# Fitting a minibinder to a DUF4351 protein

A phenylalanine sits on one of the target's helices with an aspartate on either side, putting a greasy ring right beside negative charge. The target is a DUF4351 domain-containing protein from Actinomycetes, and the binder is a three-helix miniprotein of 66 residues. Every structure here, and every gain, loss or tie, is computed rather than measured.

Target sequence: MTVDLSFFRSETSQRLRAEGRVEGRVQTLIDAILRSLRARGIEVSQEARQRIESCRELDTLDAWFDRSLTASSITEIFDKEG

Starting binder: QDEDEKFLEALLYRLETLIKNGGANPELLKILKDAFINFLEDMSPEEQERYEARMDAIEEKAEKKQ

Folding the sequences together gives this model.
Amino acid sequence: MTVDLSFFRSETSQRLRAEGRVEGRVQTLIDAILRSLRARGIEVSQEARQRIESCRELDTLDAWFDRSLTASSITEIFDKEG
Amino acid sequence: QDEDEKFLEALLYRLETLIKNGGANPELLKILKDAFINFLEDMSPEEQERYEARMDAIEEKAEKKQ
Repeated sequence: MTVDLSFFRSETSQRLRAEGRVEGRVQTLIDAILRSLRARGIEVSQEARQRIESCRELDTLDAWFDRSLTASSITEIFDKEG
Repeated sequence: QDEDEKFLEALLYRLETLIKNGGANPELLKILKDAFINFLEDMSPEEQERYEARMDAIEEKAEKKQ
């Protein structure tokens, strides 16, 4: 008797696809932020790197990326009143 | 989807803004272009072609100002 995987098809599959698209945008921003800081010669501690890499909020990553294009230090990335 | 399109438009806006300001580090421009292209790889071939043409147009316009 084989297990019928159709019971996972509708809900689980849609959730995995949605998570993949969000993850794609998240990873794109994370990579862009880290590359930008490196290109600008800004030191990024292991803790700061982990904070950036663990962030899953697109609005937050968007703000960090915009700041990474002009910031002088890592604290300017994170220091946004919140 | 709609969120993917908004994401790509935001990248194009940032790229165009950096170019218009005239002070952009060439490495930052490459980082933005790489992010744009890498994200497009997950989209349909038709969307890839459309957005790549938009990127090319932005770069061509910037090169004409040399």

Each step is compared with the working design, the best so far. Target residues are always labelled as such; all others belong to the binder.

Step 1. Problem: Would L18->F, in helix 1, be preferred over the working design? Solution: No, neither is predicted to bind better, so leucine stays. L18 only grazes target L69, and the larger ring finds no lasting partner, suggesting that this position contributes little.

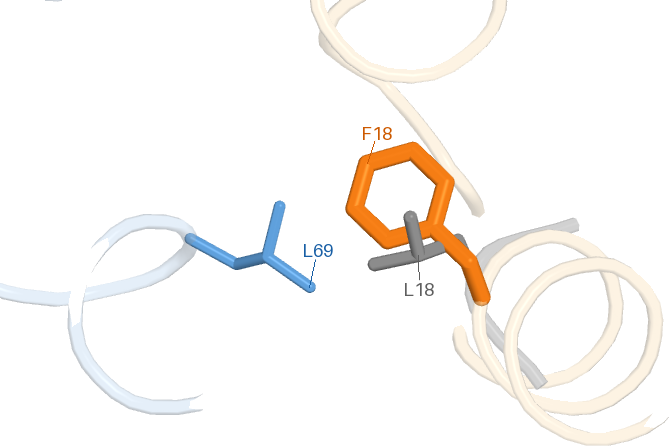
L18->F near target L69, with old side chains gray, new ones orange and target residues blue. In every panel, a dashed line is a polar contact in that particular model; a bond that most other predictions lack is treated as absent in the text.

Step 2. Problem: Do Q1->S at the tip and L28->W, I31->Y and L32->D in helix 2 promise a firmer hold? Solution: No, the predicted hold is far weaker, with no reliable pose. L28 originally rests against target S36, R40 and L69, I31 against target A32 and R35, and L32 against target F65. Bulk and charge may disrupt this packing, though no single replacement can be blamed.

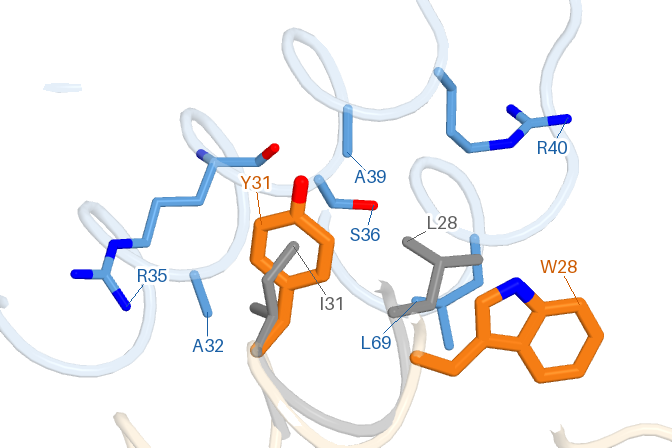
I31->Y and L28->W overlaid on the earlier pose, near target A32, R35, S36, R40 and L69.

Step 3. Problem: How should a variant with Q1->M, L11->W, R14->Y and L28->V rank? Solution: Far below the working design in predicted binding, with its placement uncertain. In helix 1, L11 brushes target F65, while R14 forms salt bridges with target D62 and D66. Tyrosine cannot supply that charge, one possible cause among several.

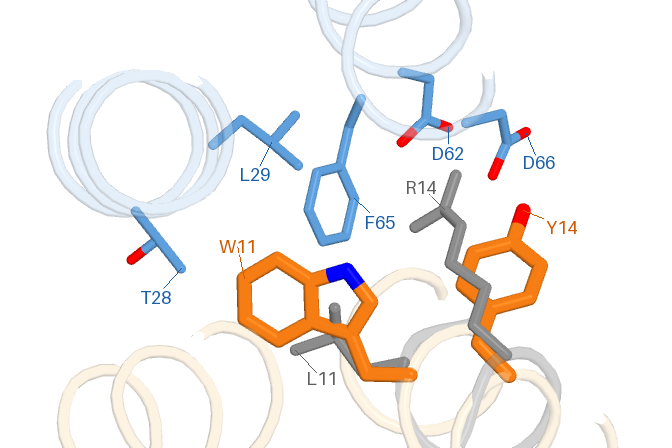
R14->Y and L11->W overlaid on the earlier pose, near target D62, F65 and D66.

Step 4. Problem: What is expected from D4->W, L28->W, L32->V and F39->W? Solution: Binding is likely much impaired, and the model settles on no convincing pose. The variant gives up D4's salt bridge to target R25, resizes both leucines and enlarges F39, which lies against target G24 and R25. The effects cannot be separated.

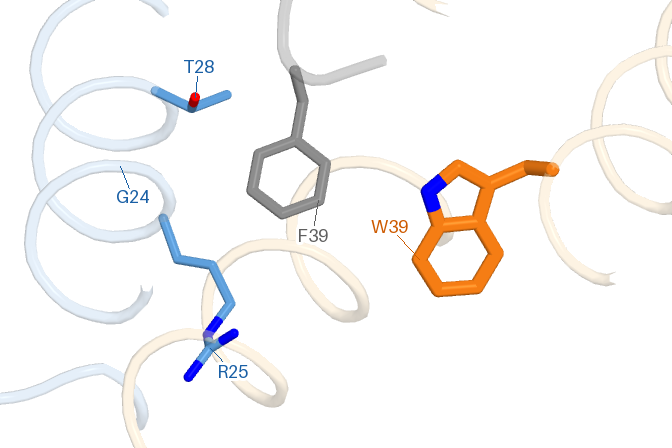
F39->W overlaid on the earlier pose, near target G24, R25 and T28.

Step 5. Problem: Would F7->R, in helix 1, engage the target better? Solution: No, the prediction is a tie, and F7 stays. The ring packs against target R25, T28 and L29, whereas arginine reaches target L58 and forms salt bridges with target D59 and D62. Charge pairing seems to compensate for the lost packing.

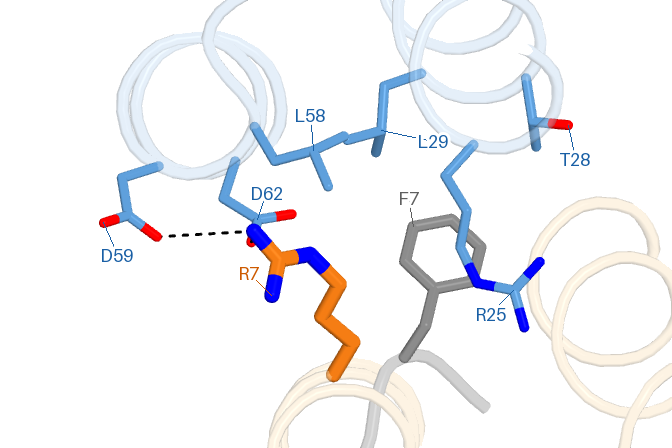
F7->R with target R25, T28, L29, L58, D59 and D62.

Step 6. Problem: Does A10->H, also in helix 1, leave the target more firmly bound? Solution: Yes, more firmly in the prediction, and it joins the working design. Alanine makes no steady contact, but histidine packs against target D62 and hydrogen-bonds to it, plausibly satisfying a carboxylate that alanine cannot reach. K6 also gains a salt bridge to target D59, and F7 leaves target R25, T28 and L29 for target L58.

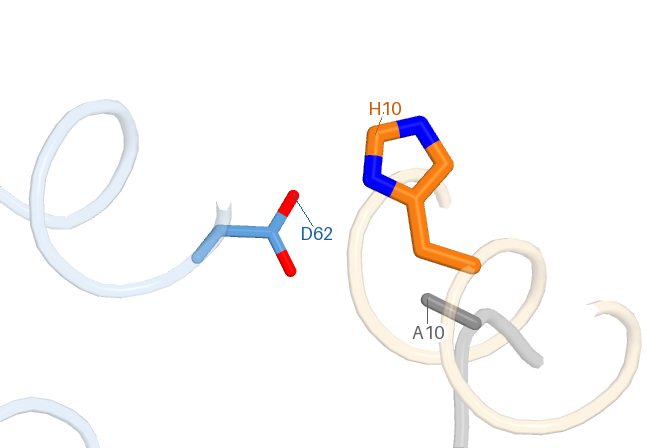
A10->H beside target D62.

Step 7. Problem: Where does the pair Q1->S and L11->I rank? Solution: Above the working design in predicted binding, so both carry forward. Position 1 has no steady target contact either way, and isoleucine loses L11's packing on target F65. The contacts do not explain this gain.

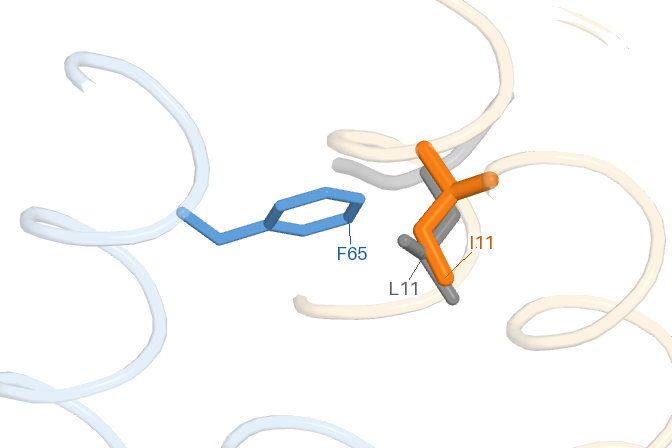
L11->I near target F65.

Step 8. Problem: What is the forecast for F39->Y and D42->K, in helix 2? Solution: Binding is likely much impaired. F39 now lies against target R25, T28 and L29; tyrosine instead packs on target G24 and R25 and hydrogen-bonds to the latter. K42 trades aspartate's packing on target R21 for a backbone hydrogen bond. The pose shifts and K6 loses target D59, so the new bonds may come at the cost of overall fit.

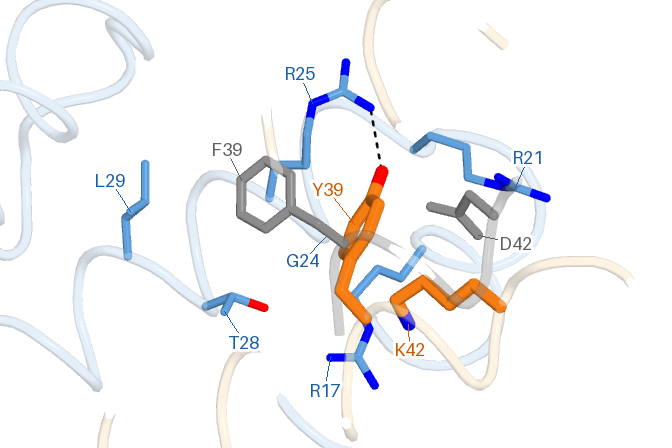
F39->Y and D42->K near target R21, G24, R25, T28 and L29.

Step 9. Problem: Would H10->Y, R14->Y, L28->W and I31->L together be preferred? Solution: No, the working design is predicted to bind far better, and the variant has no dependable pose. H10 and R14, both partners of target D62, change along with two packing residues of helix 2. Either disturbance could be responsible.

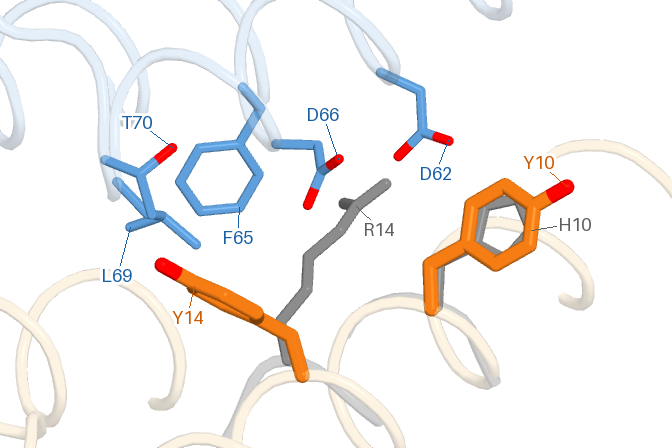
R14->Y and H10->Y overlaid on the earlier pose, near target D62, F65, D66 and L69.

Step 10. Problem: Do F7->M and H10->K tighten the modelled grip? Solution: No, it is looser. Methionine contacts target L29 instead of target L58 and D62. Lysine replaces histidine's hydrogen bond and packing with a salt bridge to target D62, while K6 loses target D59. Complementary charge evidently does not guarantee a gain, though the two replacements are confounded here.

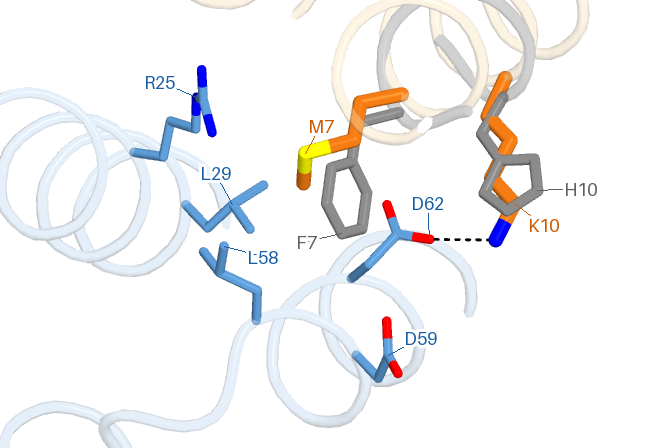
F7->M and H10->K near target L29, L58, D59 and D62.

Step 11. Problem: How do D4->E and R14->Y, both in helix 1, rank together? Solution: Far below the working design in predicted binding. The longer glutamate barely reaches target R25, losing aspartate's salt bridge. Tyrosine hydrogen-bonds to target D62 and packs on target F65, D66 and L69, but cannot keep arginine's salt bridges, and the pose shifts. Lost charge pairing at either position may be the cause.

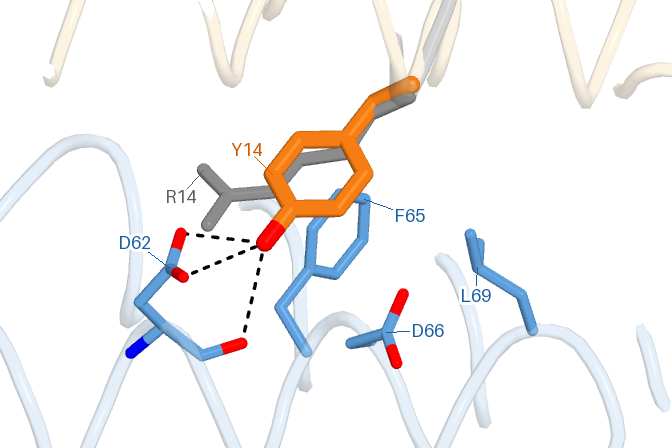
R14->Y near target D62, F65, D66 and L69, with the old binder overlaid on the new pose.

Step 12. Problem: What should we expect of F7->K, N25->H in a loop, and L32->R and A35->G in helix 2? Solution: Much poorer predicted binding, without a trustworthy pose. N25 and A35 scarcely meet the target, but F7 and L32 both pack against it. Charge at L32, beside target F65 and L69, could be costly, and glycine may loosen the helix.

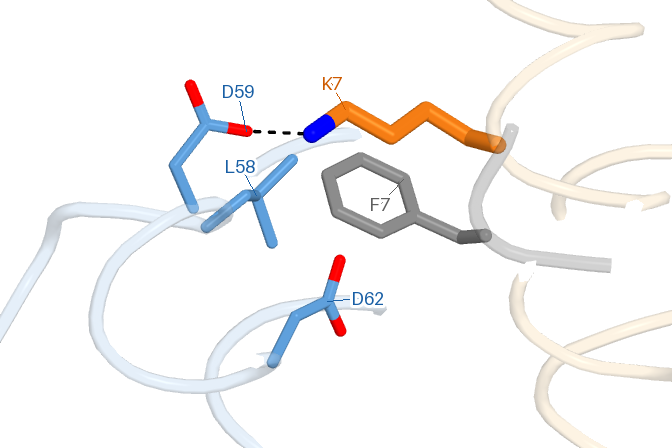
F7->K near target L58, D59 and D62.

Step 13. Problem: Would D2->G, E41->K, D42->N and E47->A, spread across all three helices, be preferred? Solution: Yes, the variant is predicted to bind better and becomes the working design. Where E41 has no steady contact, K41 hydrogen-bonds to the backbone of target R15 and packs on target L16 and V22. N42 leaves target R21 and skims target V22, E23 and R25; positions 2 and 47 stay out of contact. The pose shifts, adding salt bridges from K33 to target E11 and from D34 to target R15, which I37 also packs against. The broader interface may explain the gain, but credit belongs to the set.

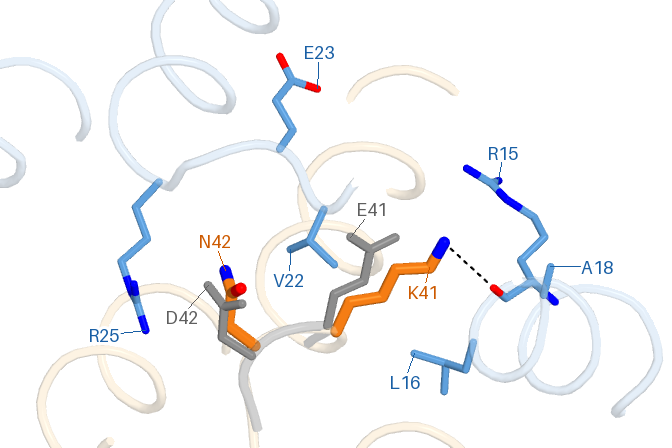
D42->N and E41->K near target R15, L16, V22, E23 and R25, with the old binder overlaid on the new pose.

Step 14. Problem: Is the target held more firmly after H10->A and N42->D, which restore two starting residues? Solution: No, far less firmly in the model, and in a different pose. Alanine gives up the hydrogen bond to target D62, and D42 only grazes target R21. This fits histidine's benefit in step 6, although position 42 may contribute.

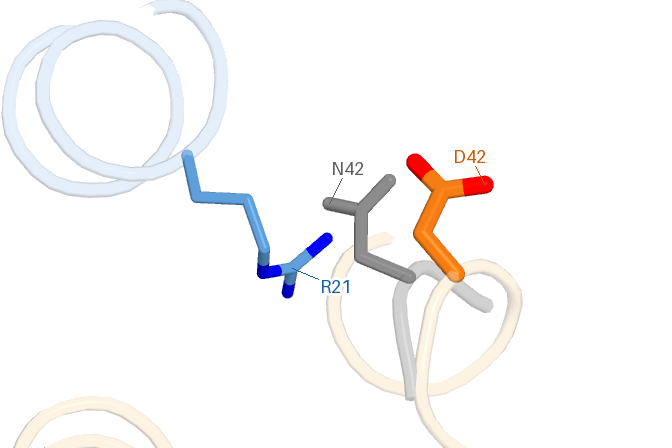
N42->D near target R21, with the old binder overlaid on the new pose.

Step 15. Problem: Where do R14->Q, L28->F, L32->F and, in helix 3, E60->L place the design? Solution: Far lower in predicted binding, with no clear pose. Glutamine lacks the charge that pairs R14 with target D62 and D66, and the rings may crowd the leucines' packing sites. E60 has no steady contact to lose.

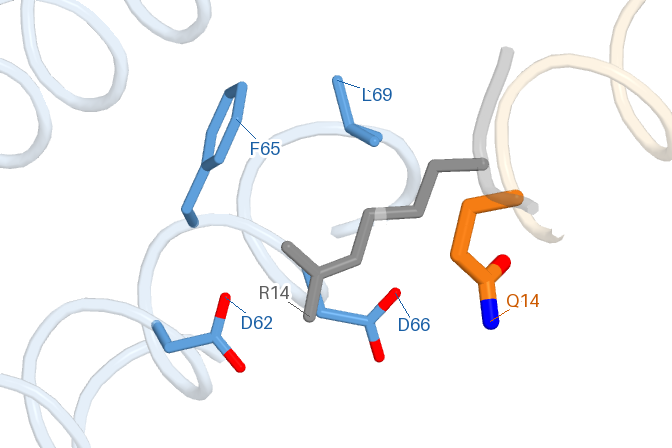
R14->Q overlaid on the earlier pose, near target D62, F65, D66 and L69.

Step 16. Problem: What is the outlook for G23->K in a loop and K30->Q in helix 2? Solution: Predicted binding is comparable, so neither is kept. Position 23 stays clear of the target, and glutamine removes a positive charge close to target R35. That relief may be offset by the loss of K33's link to target E11 and of D34's and I37's links to target R15.

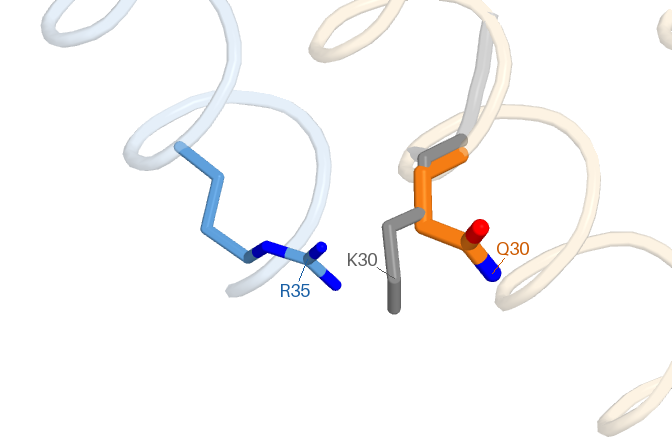
K30->Q near target R35, with the old binder overlaid on the new pose.

Step 17. Problem: Would H10->K be preferred on its own? Solution: No, histidine is predicted to bind far better. Lysine packs on target D62 and forms a salt bridge with it, yet the pose shifts, K6 loses target D59, and F7 swings back toward target R25, T28 and L29. Histidine's compact ring may position helix 1 in a way the long, flexible lysine cannot.

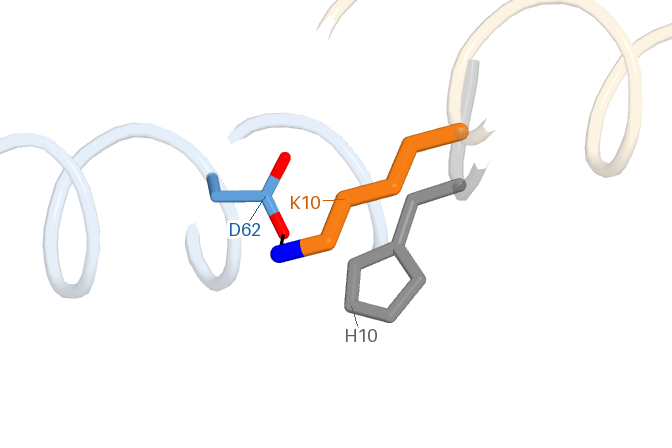
H10->K beside target D62.

Step 18. Problem: Does F7->M alone give a firmer hold? Solution: No, the predicted hold is about the same, and F7 stays. Methionine keeps the packing on target L58 and D62, although K41 loses its hydrogen bond to target R15. A ring seems optional here, which points toward lysine as the trouble in step 10, albeit in an earlier design.

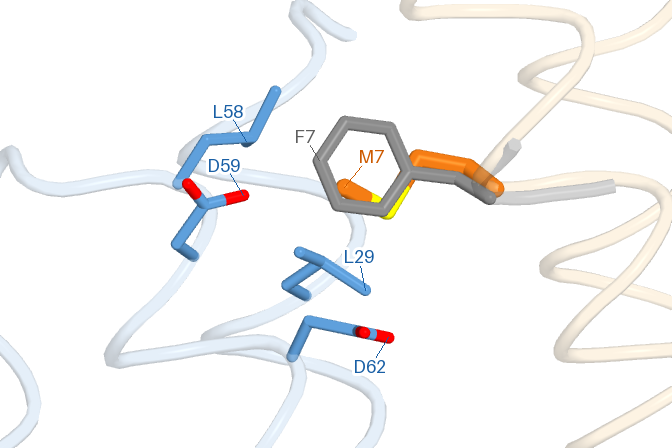
F7->M near target L29, L58, D59 and D62.

The best design overall comes from step 13 and carries Q1->S, D2->G, A10->H, L11->I, E41->K, D42->N and E47->A. It is predicted to bind far better than the start, with a confidently modelled interface.

Final binder: SGEDEKFLEHILYRLETLIKNGGANPELLKILKDAFINFLKNMSPEAQERYEARMDAIEEKAEKKQ

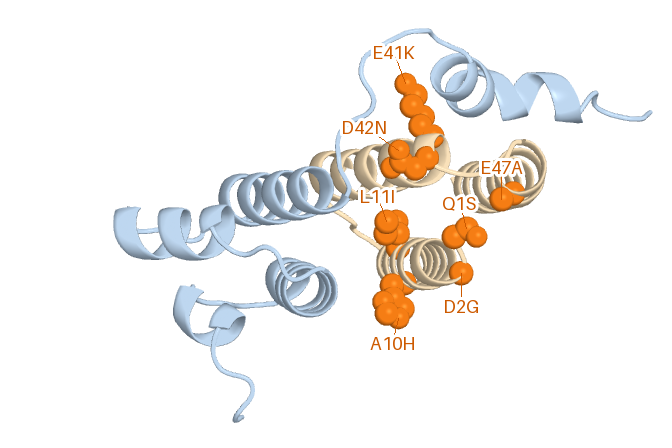
The final complex, with the target pale blue, the binder pale orange and side chains that differ from the start as orange spheres.

So what does this target want? Along helix 1, the predictions favor partners for its aspartates: histidine at position 10 for target D62, arginine at 14 for target D62 and D66, and lysine at 6 for target D59. Histidine has the most direct support; R14 is only ever replaced alongside other residues. Position 7 is forgiving, accepting methionine or, in the starting design, arginine.

Along helix 2, the favored design keeps L28, I31, L32 and F39 as hydrophobic packing against the target's helices, including target F65. Aspartates at 4 and 34 meet target R25 and R35, and K41, introduced as part of a group, extends the interface to target R15, L16 and V22.

The predictions argue against lysine at 10, and against combinations that remove R14's charge or resize or charge the hydrophobic face of helix 2. They favor a new hydrogen bond or salt bridge only when the rest of the interface still fits.